# Substitutions in a nanobody against RecA

An aspartate stands out among the alanines, serines and threonines of this site on the target, the recombinase RecA from Thalassospira.

Target sequence: MKNYIQAGSSLLFVNATGATIASGSPVVVGSQIGVAAVDIADGESGTVQMCDVFSLPKSAGSAIVQGDAVIFDVAASAFVPSSEAPAEGDIVGACTAWEAAESAATSVVVKINTGVGTVTPA

Starting nanobody: EVQLVESGGRLVRTGGSLRLSCAASGSISNIYEMGWFRQAPGKEREVVALIDPGKEKSWHADFVKGRFTISRDNAKNTVYLQMNSLKPEDTAVYYCAARVNYALDLYWGQGTQVTVSS

The predicted pose of the binder on its target:
């Protein structure tokens, strides 16, 4: 195939966030969520995983049920249940809870990019 | 890069009041959520209260609702937990926690012991 580029499981991400992105942490890629494969210093490039299942940060306080269309709280760099009201910039509809998480849990198992995602407008 | 130091835990009588403090230092500009957790002997760590950096939103667990109030002093980069109407069940080590942007895990303080005597 003349138009094949690569397998679509990862991409090269340029970190313009102003902070070092720790390996394993989630990052916003347009309307989708990537997972950093390595530490990525501000201003540098690194590989970001764009599919599969990861244990990712969760805001404590509300339980997440299995299969929930979790919201990525961009300011918090953490997932919240779909019942939360999204703030400007939050990613809605991109990811699905692979397992339930209790209200006190600080992580949740998520399958990333199971949906297209929408960036919440101002 | 973020350090959290709790203070204020001590022995108090049932019905008493206590205020815990948590001072944040280091790379604090990226802190987006802070809160208090507690762990009693033989129990799992549980969330007590959360606050966002702008103080627009706070959350309290049902078991402390009406008794505990979380607050933040942005000028001092300090989060407080005002604890009123203390019960023996509130006896635990209280931990301050912070979440920063692009970090995988929470940052934790070393904890402060609160003991409520009958």
């Amino acid at each position: 195939m003349k138009n094949y580029i690569q397998a679509g499981s990862s991409l090269l991400f340029v970190n313009a966030t102003g902070a070092t992105i720790a390996s394993g942490s989630p990052v916003v890629v347009g309307s989708q969520i990537g997972v950093a494969a390595v530490d990525i210093a501000d201003g540098e490039s690194g590989t970001v995983q764009m599919c599969d299942v990861f244990s990712l940060p969760k805001s404590a306080g509300s339980a997440i049920v299995q299969g929930d269309a979790v919201i990525f709280d961009v300011a918090a760099s953490a997932f919240v249940p779909s019942s939360e009201a999204p703030a400007e910039g939050d990613i809605v509809g991109a990811c699905t809870a692979w397992e339930a998480a209790e209200s006190a849990a600080t992580s949740v198992v998520v399958k990333i990019n199971t949906g297209v995602g929408t960036v919440t407008p101002a | 890069e973020v350090q959290l130091v709790e203070s204020g835990g001590r022995l108090v009588r049932t019905g008493g009041s206590l205020r815990l403090s948590c001072a944040a230092s280091g790379s604090i500009s990226n802190i987006y959520e802070m809160g208090w957790f507690r762990q009693a002997p033989g129990k799992e760590r549980e969330v007590v209260a959360l606050i966002d950096p702008g103080k627009e939103k706070s959350w309290h667990a049902d078991f402390v609702k009406g008794r505990f109030t979380i607050s933040r002093d942005n000028a001092k980069n300090t989060v407080y937990l005002q604890m009123n109407s203390l019960k023996p069940e509130d006896t635990a080590v209280y931990y301050c926690a912070a979440r920063v942007n692009y970090a995988l895990d929470l940052y934790w303080g070393q904890g402060t012991q609160v003991t409520v005597s009958s």

However believable, all structures and binding effects here are computed, not measured. Numbering is sequential along each chain, not by an antibody scheme. Substitutions are made in the parent sequence, the best nanobody so far, and residues are the nanobody's unless marked as the target's.

## Mutant 1

Q: What do Tyr32Val in CDR1 and Leu106His in CDR3 do together?

A: Predicted affinity rises sharply, and this becomes the parent sequence. Tyr32 lies against target Ala75 and Ala76, while the smaller valine meets only the latter. His106 just grazes target Thr106, where leucine rests firmly. Other contacts shift too, with Trp59 gaining target Ala60 and Ala104. The nanobody may settle differently, but neither substitution earns the credit alone.

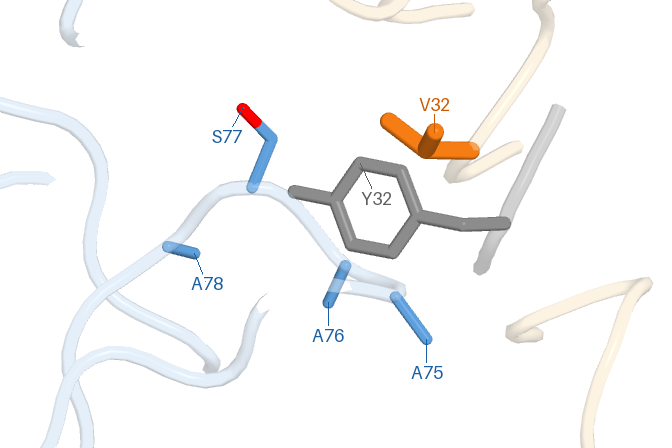
Tyr32Val near target Ala75 and Ala76, with the old side chain gray, the new one orange and target residues blue. Only one of the repeated predictions is pictured each time, with dashes for its possible hydrogen bonds; the discussion ignores those that don't recur across predictions.

## Mutant 2

Q: How does Val32Gln in CDR1 fare?

A: Predicted affinity falls steeply. Valine sits against target Ala76, but the mutant cannot be placed reliably. A longer, polar side chain probably suits that nonpolar spot poorly.

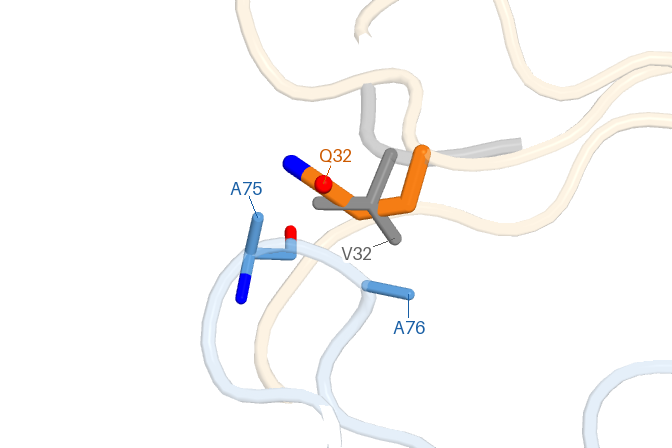
Val32Gln beside target Ala75 and Ala76.

## Mutant 3

Q: What follows from Gly54Pro in CDR2?

A: Predicted affinity is higher, and proline is kept. Glycine has no lasting contact, and proline only brushes target Ala75, so the gain may come from a stiffer loop.

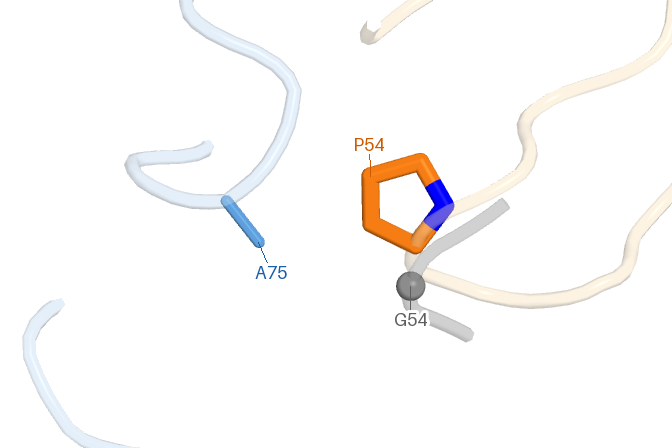
Gly54Pro near target Ala75.

## Mutant 4

Q: What happens with Tyr102Arg and Leu104Ile, both in CDR3?

A: Predicted affinity is essentially unchanged, so the parent sequence stays. Like tyrosine, arginine lies against target Ile21 and forms backbone hydrogen bonds to target Ala22 and Ser25. It adds target Ala19 and trades packing for a hydrogen bond at target Thr17. Isoleucine keeps target Gly24 and Pro57 but loses target Leu56.

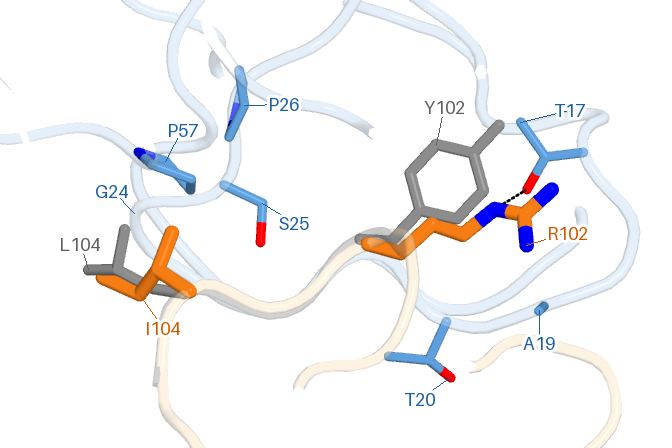
Tyr102Arg and Leu104Ile among target Thr17, Ala19, Gly24 and Pro57.

## Mutant 5

Q: What does Tyr102Ser do alone?

A: Predicted affinity falls. Serine keeps both backbone hydrogen bonds and adds a bond to the backbone of target Thr20, but the ring's contacts with target Thr17 and Ile21 vanish. Covering that surface seems worth more than the extra bond.

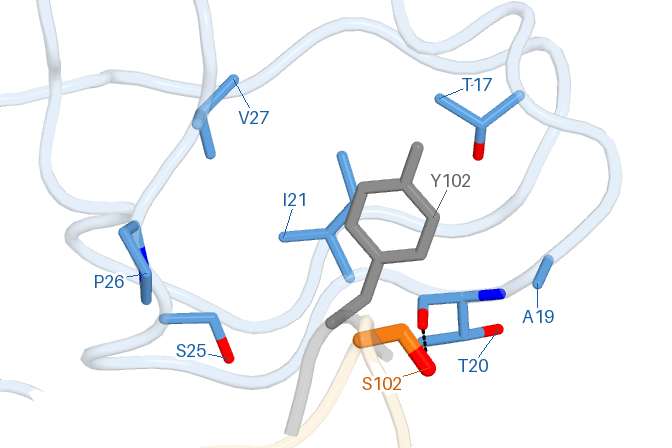
Tyr102Ser near target Thr17, Thr20 and Ile21.

## Mutant 6

Q: How do Arg99Ala and Tyr102Phe in CDR3 fare?

A: Predicted affinity is far lower, and no trustworthy complex emerges. Arg99 rests on target Pro57 and hydrogen-bonds to the backbone of target Ala76 and Ser77, bonds that alanine's side chain cannot make. Phenylalanine retains the ring that covers target Ile21, so position 99 is the likelier cause, though it is not isolated here.

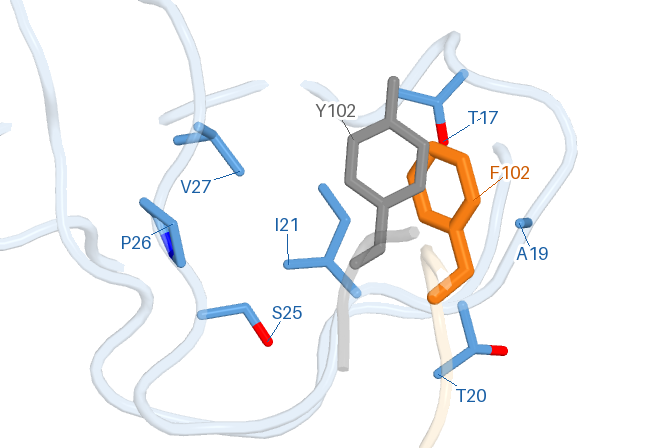
Tyr102Phe, overlaid on the parent's pose, near target Thr17 and Ile21.

## Mutant 7

Q: What is the effect of His106Gln in CDR3?

A: Predicted affinity is lower. The light touch on target Thr106 disappears and Leu104 leaves target Pro57, although Lys57 gains a salt bridge to target Glu84. These mixed changes offer no clear explanation.

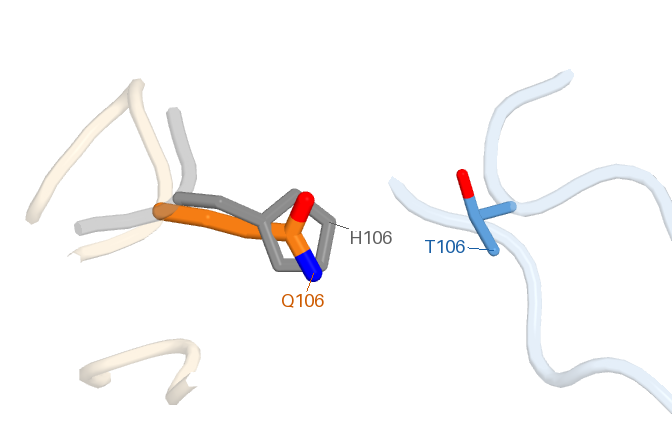
His106Gln near target Thr106.

## Mutant 8

Q: What comes of pairing Lys55Arg in CDR2 with His106Phe in CDR3?

A: Predicted affinity holds about level, and neither is kept. Arginine retains lysine's salt bridge to target Asp73, adds another to target Asp90 and meets target Ala75. Phenylalanine engages target Thr106 more fully than histidine. Extra contacts need not bring a gain.

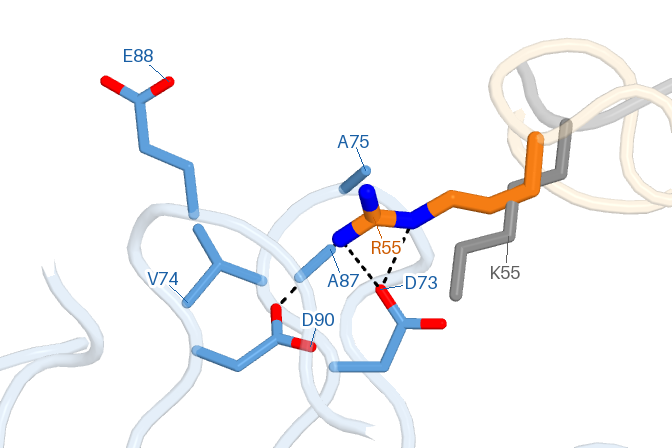
Lys55Arg with target Asp73, Ala75 and Asp90.

## Mutant 9

Q: What do Glu33Arg in CDR1 and Tyr102Pro in CDR3 do?

A: Predicted affinity falls a long way, leaving the pose uncertain. Glu33 skims target Lys58, which might repel arginine. Proline lacks both the aromatic ring and the amide hydrogen that backbone pairing with target Ala22 may need. Either could be responsible.

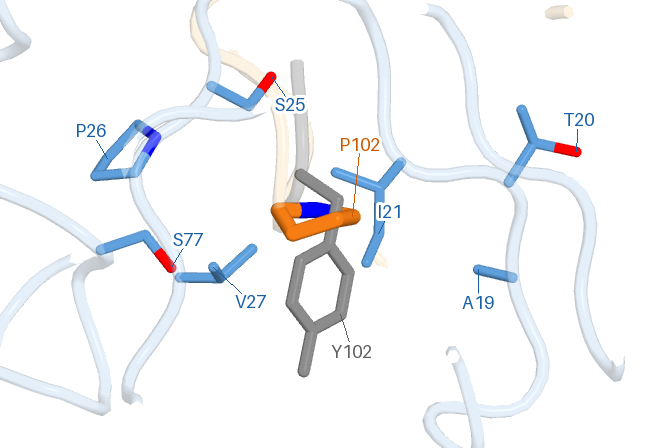
Tyr102Pro, overlaid on the parent's pose, near target Ile21 and Ser25.

## Mutant 10

Q: What results from Trp59Gly in CDR2 with Leu104Tyr in CDR3?

A: The pair gives much lower predicted affinity. Tryptophan covers target Ala60, Gly61 and Ala104, a patch glycine hardly reaches. Tyr104 loses target Gly24 but gains hydrogen bonds to target Ser55. Losing the broad indole plausibly dominates, though tyrosine may contribute.

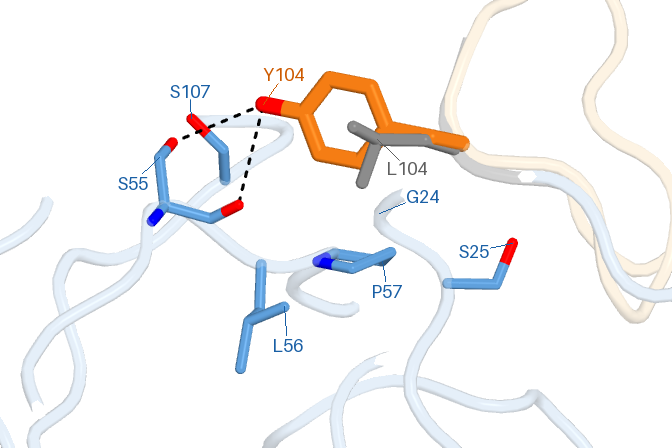
Leu104Tyr beside target Ser55, Leu56 and Pro57.

## Mutant 11

Q: How does Arg99Leu in CDR3 fare?

A: Predicted affinity falls sharply, with no dependable pose. Leucine could offer nonpolar surface to target Pro57, but cannot replace arginine's hydrogen bonds to the backbone of target Ala76 and Ser77. This lone substitution suggests that Arg99 is an anchor.

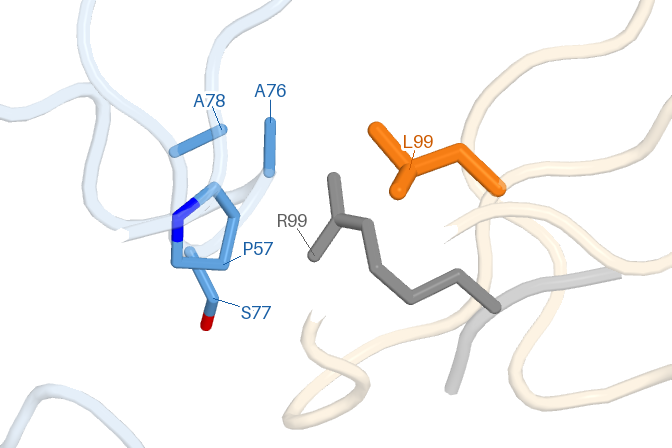
Arg99Leu near target Pro57, Ala76 and Ser77.

## Mutant 12

Q: What happens with Asn30Glu in CDR1 and Arg99Lys in CDR3?

A: Predicted affinity is far lower, and the nanobody's placement is unresolved. Asn30 only grazes target Ala19. Lysine keeps the charge at 99, so arginine's branched, hydrogen-bonding tip may be what matters, although the new glutamate could also hurt.

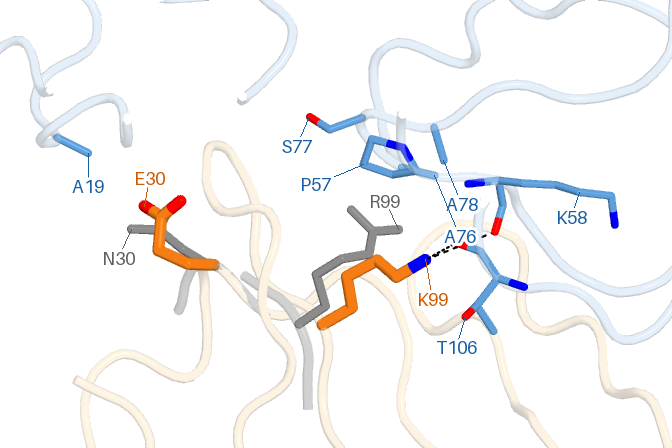
Arg99Lys and Asn30Glu with target Ala19, Pro57, Ala76 and Ser77.

## Mutant 13

Q: What does Asp52Thr in CDR2 do?

A: Predicted affinity rises, and threonine joins the parent sequence. Asp52 sits near the similarly negative target Asp73. Threonine probably relieves that repulsion while nestling against target Ala76, and Lys55 now lies along target Asp73 and Ala75.

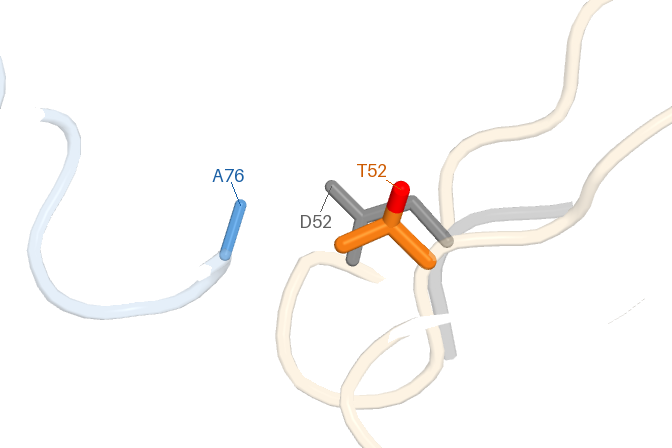
Asp52Thr beside target Ala76.

## Mutant 14

Q: What is the effect of Lys55Arg alone?

A: Predicted affinity hardly moves, and lysine stays. Both residues touch target Ala75 and form a salt bridge with target Asp73. Arginine's further bridge to target Asp90 again brings no evident benefit.

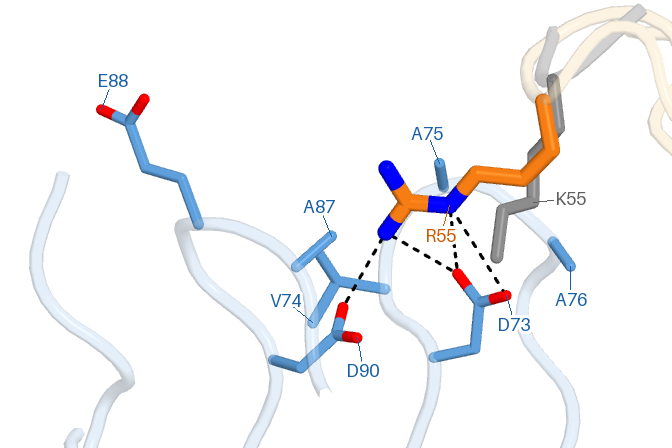
Lys55Arg near target Asp73, Ala75 and Asp90.

## Mutant 15

Q: How does Lys55Tyr compare with the parent sequence?

A: Its predicted affinity is lower. Tyrosine still meets target Ala75 but loses the packing and salt bridge with target Asp73. Since arginine is tolerated, positive charge appears to be the useful feature.

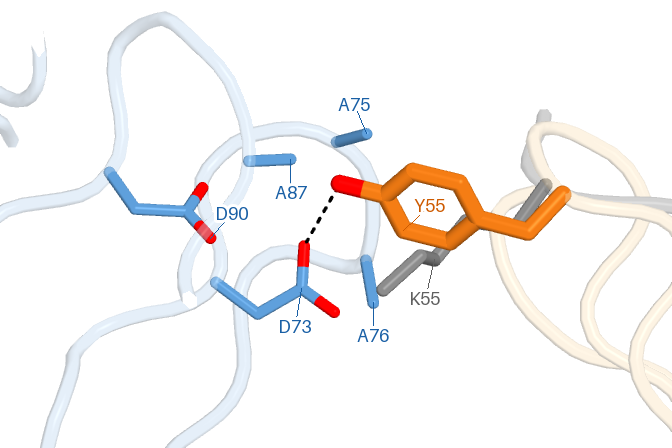
Lys55Tyr near target Asp73 and Ala75.

## Mutant 16

Q: What follows from Ala103Gln and Leu104Val in CDR3?

A: Predicted affinity is higher, and both carry forward. Ala103 lightly touches target Ala22 and Ser25, whereas Gln103 hydrogen-bonds to that serine through its own backbone. Valine keeps target Pro57 and exchanges target Gly24 and Leu56 for the same serine. The loop may fit more closely, but the two effects cannot be separated.

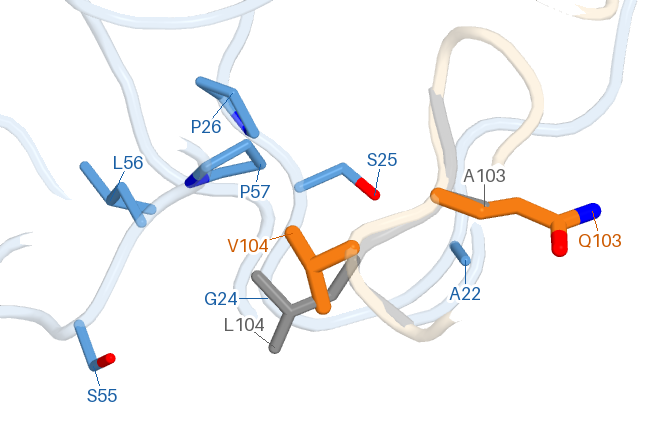
Ala103Gln and Leu104Val among target Ala22, Ser25 and Pro57.

## Mutant 17

Q: What do Arg99Ile and Tyr102Leu in CDR3 do together?

A: Predicted affinity falls heavily, and no reliable pose is found. Isoleucine cannot reproduce arginine's bonds to target Ala76 and Ser77, and leucine replaces the ring covering target Thr17, Ala19 and Ile21. Judging from Arg99Leu, losing arginine could be enough.

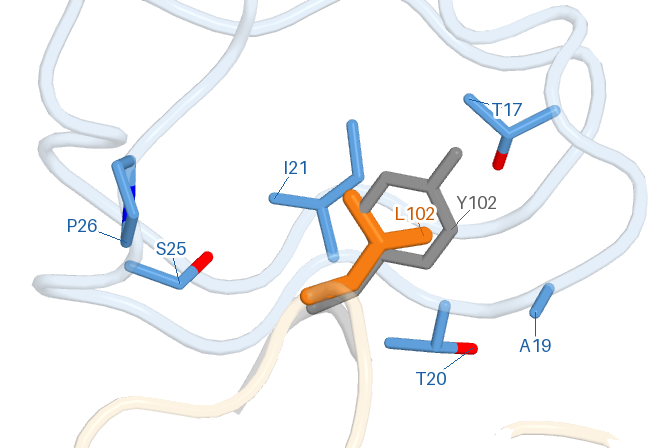
Tyr102Leu near target Thr17, Ala19 and Ile21.

## What this target wants

The best design is mutant 16, with far higher predicted affinity than the start. It carries Tyr32Val, Asp52Thr, Gly54Pro, Ala103Gln, Leu104Val and Leu106His.

Final nanobody: EVQLVESGGRLVRTGGSLRLSCAASGSISNIVEMGWFRQAPGKEREVVALITPPKEKSWHADFVKGRFTISRDNAKNTVYLQMNSLKPEDTAVYYCAARVNYQVDHYWGQGTQVTVSS

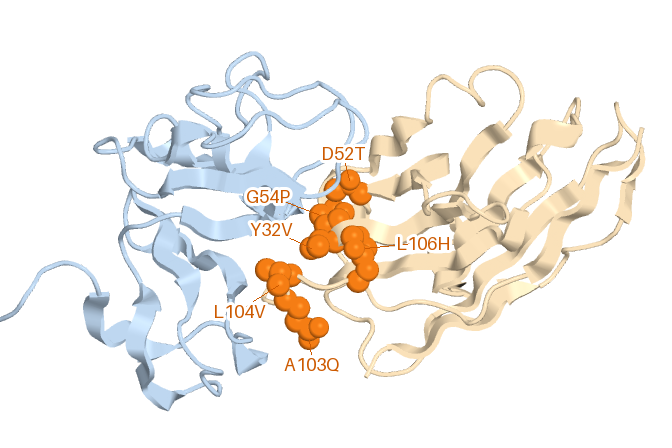
The final complex, with the target pale blue, the nanobody pale orange and side chains that differ from the start as orange spheres.

In CDR3, the predictions favor Arg99 bonding to the backbone of target Ala76 and Ser77, and a large residue such as tyrosine at 102, covering target Ile21 while its backbone pairs with target Ala22. Gln103 and Val104 are favored together beside target Ser25.

Around target Ala75 and Ala76, they favor the compact, uncharged Val32, Thr52 and Pro54, with a positive residue at 55 facing target Asp73. Trp59 probably supplies useful cover over target Ala60, Gly61 and Ala104.

The predictions argue against replacing Arg99, putting negative charge near target Asp73, shrinking position 102 to serine, or using glutamine at 32 or 106.